Side-chain swaps in a nanobody against a Dickeya GIY-YIG protein

The target was a GIY-YIG domain-containing protein from Dickeya, possibly just one domain of it, and the binder was a 113-residue nanobody. Nothing was tested at the bench: all structures and effects on binding were computed.

Target sequence: MCKKAKFQPWINLTKRQDIAEKHLQGVYMIAMGDTAPADCHITNKSIIYIGETTNQTLGKRIRQFAVSAFNEKPGHSGGNTFRKNNKEEFGNVPETMLWVSVCPIPIDGICASAYIRYLERRQILKFVRAHDKLPRCNRK

Starting nanobody: QVQLQESGGGLVQAGGSLRLSCAASGNIADYPLMGWYRQAPGKEREFVAAIWLSGTARYADSVKGRFTISRDNAKNTVYLQMNSLKPEDTAVYYCASIVLGYWGQGTQVTVSS

Predicted structure:
């Protein structure tokens, strides 16, 4: 029933309306670079946030990230963390330097919610094993 | 995992120049954003300059026109050319891999009047 994660090619965050299957739930990752990252591996060194959504669409959740990151609106903890880091450490990087990749999960019910949460935690563990750190905008 | 080591700091007269180097143990071509920060005694660490993998650079207003950041991916090295130095540039300068949050140990720059 549950499918393996497959991350789609990177899309610039300013073009998030073009995300395929953004009406689904799933896992996503945000990266920082002046060009798209070279690969969609979860261990890519450009990744700043790994997230999930189980009660909203990927499109809505990713929009919430962008609004929290750049428009001082609460609602997304990763976006709030990015906003703080951007002011203090990144040097006020504009939205055009952020990229998003989604892993939509087209299954239903309680299994889908449990699987999505498991998948997100597994991806974070892979990142931490590779880099001995969380992504810069993940608190946990 | 990358280790970063700064060098090239020292004592210099106001108006003088220094070039800092940051040697990386890993491949900096994999890091989208490298940069320099500085911290004077009793102050918070502040942003100085950053350079994207593409070579596009950004600078703090206080150093624009005087400092130039560059990267040489073949040598795994990032540079900070500092010209027209002022006493207020006195600080420990840190190299960083900004996206992942790795920092060097720092190199002291002291600018005397």

Numbering runs sequentially along each chain, without an antibody scheme. The target's site included M32–D34, K45–I48, E88–V93, M97, F127, H131, K133 and R136, mixing greasy side chains with charges of both signs. Each mutant was built from and compared with the reference, the best design up to that point. All swaps were in the nanobody.

1. The mutant containing Y31->I, in CDR1, was predicted to bind more loosely. Tyrosine had rested against the target's K45, which isoleucine only grazed. A broad ring probably covers the lysine's hydrocarbon stem better than a shorter, branched side chain does.

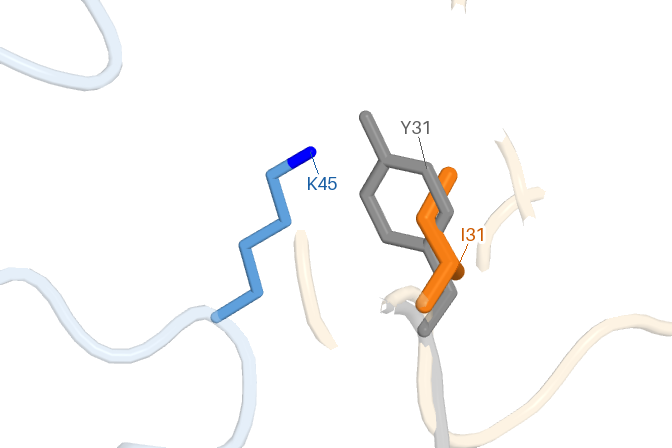
Y31->I beside target K45, with the old side chain gray, the new one orange and target residues blue. Each close-up shows one of several predicted models, with close polar atoms joined by dashes; the text goes by what most predictions agree on, which may be fewer bonds.

2. Y102->W, in CDR3, seemed not to matter for predicted binding, and the reference stood. Tryptophan still lay against target K133 but lost tyrosine's hydrogen bond to the H131 backbone, suggesting that this bond was dispensable.

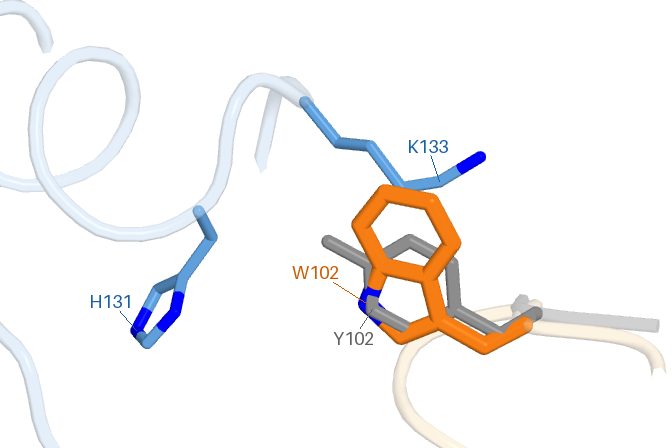
Y102->W with target H131 and K133.

3. Here L53->N + I98->V + G101->S raised predicted binding, giving a new reference. In CDR2, N53 gave up a marginal contact with target D34. In CDR3, V98 preserved the packing on target F90 and the backbone bond to R136. Where glycine had hardly engaged, S101 formed a backbone hydrogen bond to K133 and leaned on R136. This mutant alone could not apportion the credit.

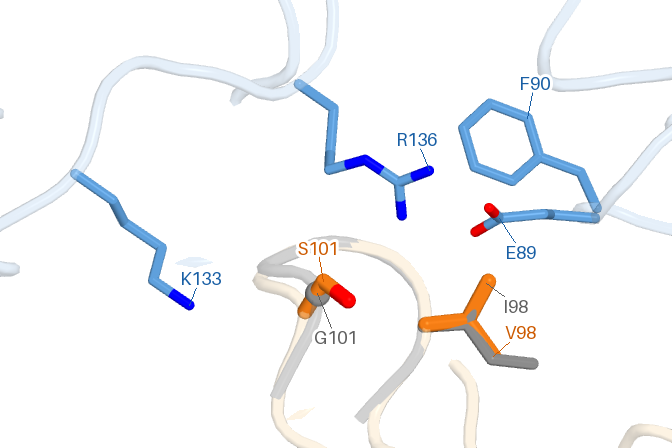
I98->V and G101->S with target E89, F90, K133 and R136.

4. The V99->E variant, in CDR3, was expected to bind worse. Valine had nestled against target M32 and S46, whereas glutamate merely brushed them, and the salt bridge from nanobody D30 to target K45 disappeared. A carboxylate apparently suited this partly greasy spot poorly, despite the basic residues nearby.

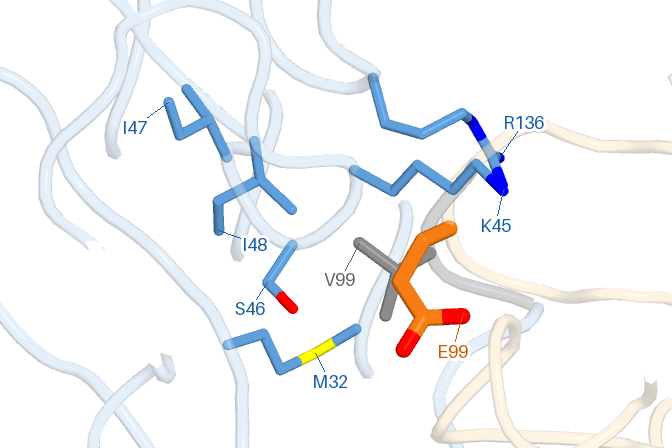
V99->E among target M32, K45, S46, I48 and R136.

5. With Y31->S, modelled engagement fell below that of the reference. Serine made no lasting contact in place of the ring on target K45, and CDR3 lost contacts with M32 and K133. As with isoleucine, the smaller side chain seemed unable to cover the lysine.

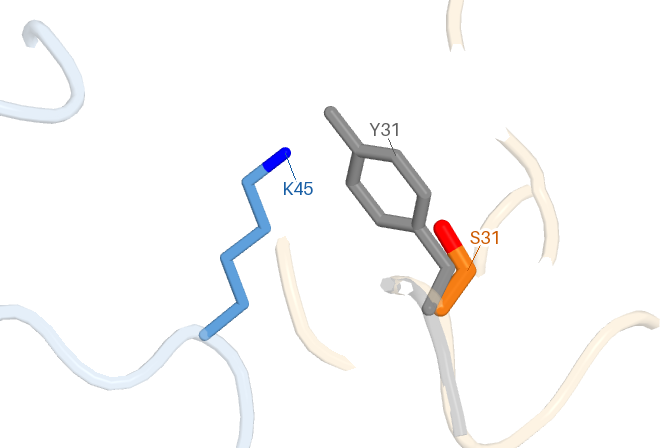
Y31->S beside target K45.

6. W52->F, in CDR2, appeared to boost predicted binding and was carried forward. Phenylalanine touched the same target residues as tryptophan: M32, G33, D34, V93 and M97. Nanobody T56 now reached D34 and M97, and V99 reached I48, so the smaller ring may have let its neighbours settle closer.

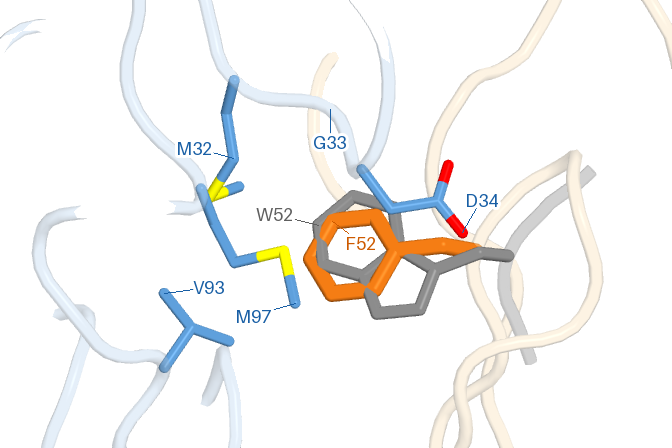
W52->F against target M32, G33, D34, V93 and M97.

7. The mutant containing D30->R + F52->I + S101->Y was predicted to bind far more loosely. R30 still touched target K45, but a like charge replaced the salt bridge. I52 lost the ring's contacts with M32, G33 and V93, and neighbouring CDR2 bonds to D34 vanished. Y101 added a hydrogen bond to target E89. No single swap could be blamed.

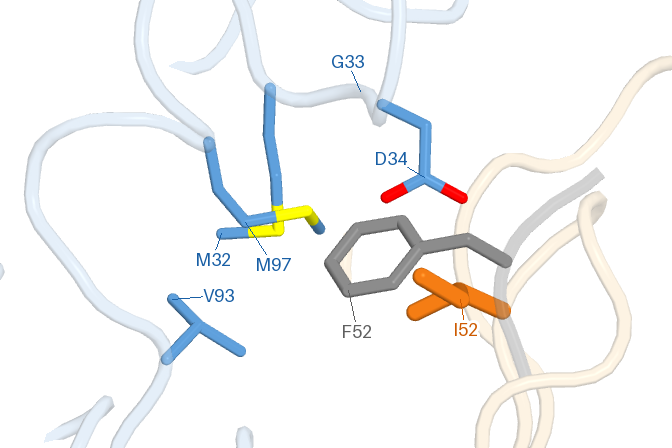
F52->I with target M32, G33, D34, V93 and M97.

8. P32->F, in CDR1, seemed to hurt predicted binding severely. Proline had sat against target S46, and phenylalanine reached M32 and G33 as well. However, nanobody V99 lost S46 and I48, and L100 lost K133, suggesting that the bulky ring displaced CDR3.

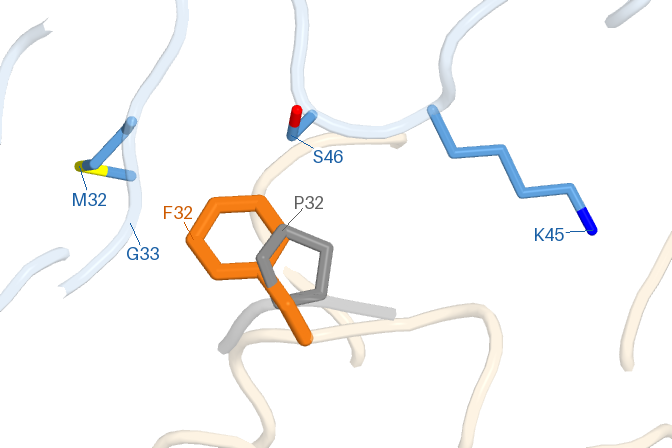
P32->F near target M32, G33, K45 and S46.

9. Here P32->I kept predicted binding steady and was not adopted. Isoleucine retained target S46 and added G33 while leaving the CDR3 contacts intact. The position therefore seemed to tolerate moderate bulk without requiring proline.

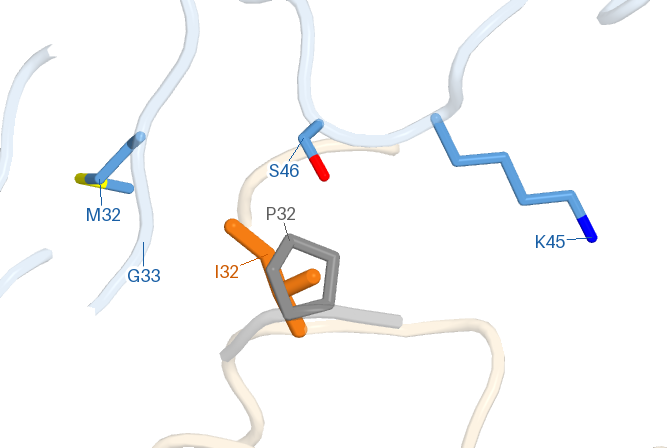
P32->I near target M32, G33, K45 and S46.

10. The L100->F variant, in CDR3, was expected to bind worse. Like leucine, phenylalanine lay against target K45, F127, H131 and K133. It gained a backbone bond to K133, but nanobody S101 lost its own, and V99 left S46. The rigid ring may have shifted the loop, though these exchanges did not clearly explain the decline.

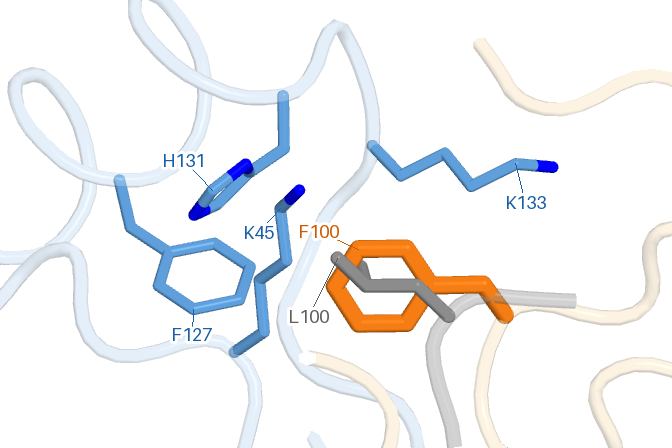
L100->F among target K45, F127, H131 and K133.

11. With the reversion S101->G, modelled engagement was reduced. The backbone bond to target K133 disappeared, and nanobody V99 and L100 lost I48 and K133, respectively. Since the bond did not involve serine's hydroxyl, glycine's flexibility was a plausible cause. The result also suggested that serine had contributed to the gain in mutant 3.

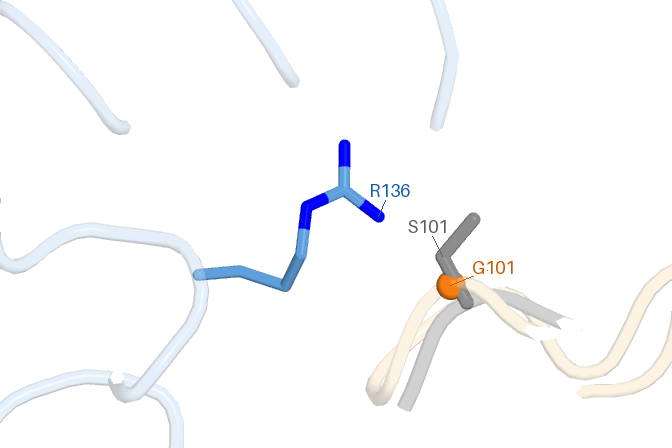
S101->G beside target R136.

12. D30->S, in CDR1, appeared neutral for predicted binding, and aspartate was retained. A hydrogen bond to target K45 replaced the salt bridge, so an uncharged polar partner apparently sufficed.

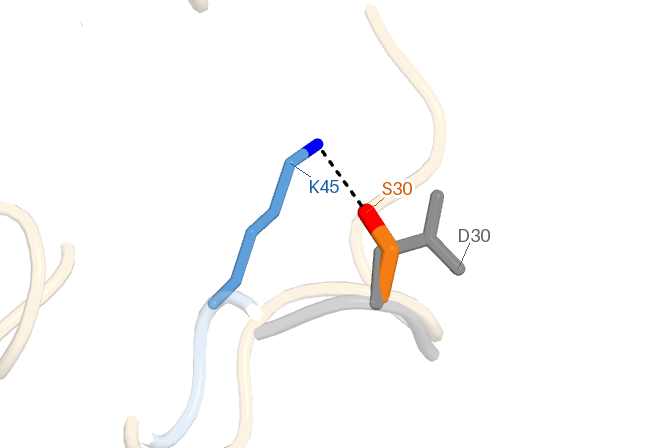
D30->S beside target K45.

13. The mutant containing Y31->S + F52->W + S101->D was predicted to bind far more loosely. S31 abandoned target K45, while W52 kept the phenylalanine's partners; both residues had already fared worse in single comparisons. D101 formed a salt bridge with target R136 but approached the like-charged E89, and its share of the outcome was unclear.

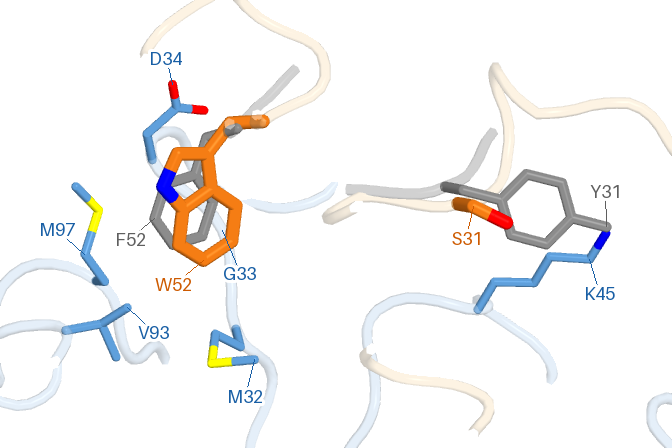
F52->W and Y31->S with target M32, G33, D34, K45, V93 and M97.

14. S101->D alone seemed not to matter for predicted binding, and serine stayed. Aspartate kept the backbone bond to target K133, added a salt bridge to it and touched R136, without net benefit. The other swaps thus probably accounted for much of the loss in mutant 13.

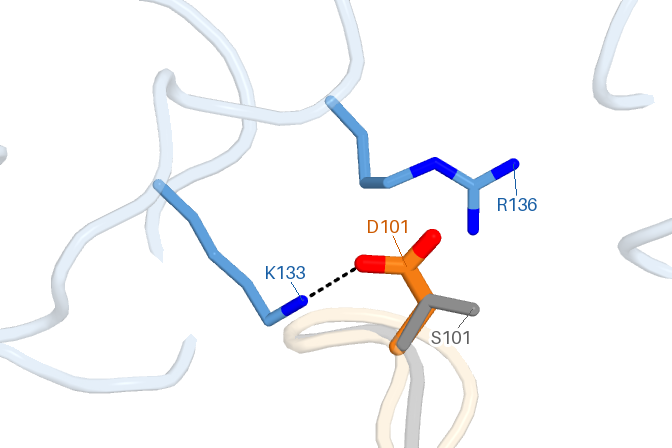
S101->D with target K133 and R136.

15. Here T56->I, in CDR2, raised predicted binding and became the reference. Isoleucine surrendered threonine's hydrogen bonds to target D34 but stayed against M97, while nanobody P32, F47 and S54 gained packing on M32, E89 and D34, respectively. A nonpolar side chain probably suited the methionine better, with S54 still bonding to D34.

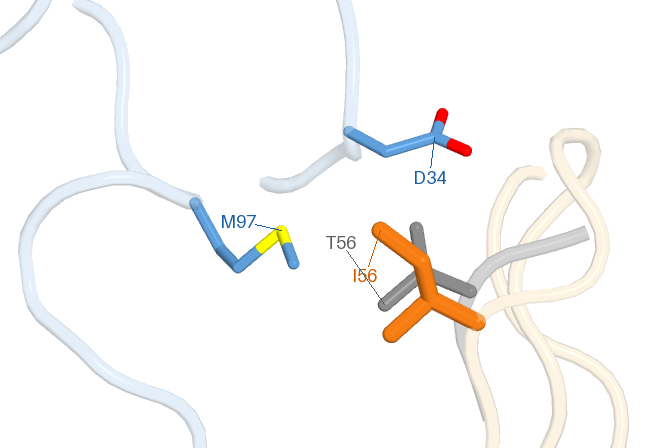
T56->I with target D34 and M97.

Mutant 15 was the best design overall, with a confidently modelled interface and far better predicted binding than the start. It carried W52->F + L53->N + T56->I + I98->V + G101->S.

Final nanobody: QVQLQESGGGLVQAGGSLRLSCAASGNIADYPLMGWYRQAPGKEREFVAAIFNSGIARYADSVKGRFTISRDNAKNTVYLQMNSLKPEDTAVYYCASVVLSYWGQGTQVTVSS

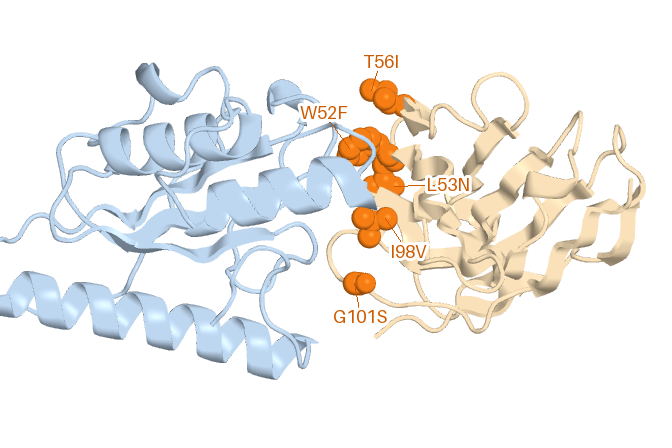
The final complex, with the target pale blue, the nanobody pale orange and side chains differing from the start as orange spheres.

Against this target, the predictions favored close nonpolar packing without excess bulk. In CDR2, that meant phenylalanine over tryptophan at 52, on the target's M32–V93–M97 patch, and isoleucine at 56 beside M97. In CDR1, they favored tyrosine at 31 against target K45, aspartate or serine at 30, and proline or isoleucine at 32. In CDR3, they favored valine at 99, leucine at 100, and serine or aspartate at 101 with its backbone bonded to target K133; either tyrosine or tryptophan served at 102. Framework Y37 and F47, with S54, R58 and V98, completed the interface but were never tested singly. The choices to avoid were isoleucine or serine at 31, phenylalanine at 32 or 100, glutamate at 99 and glycine at 101.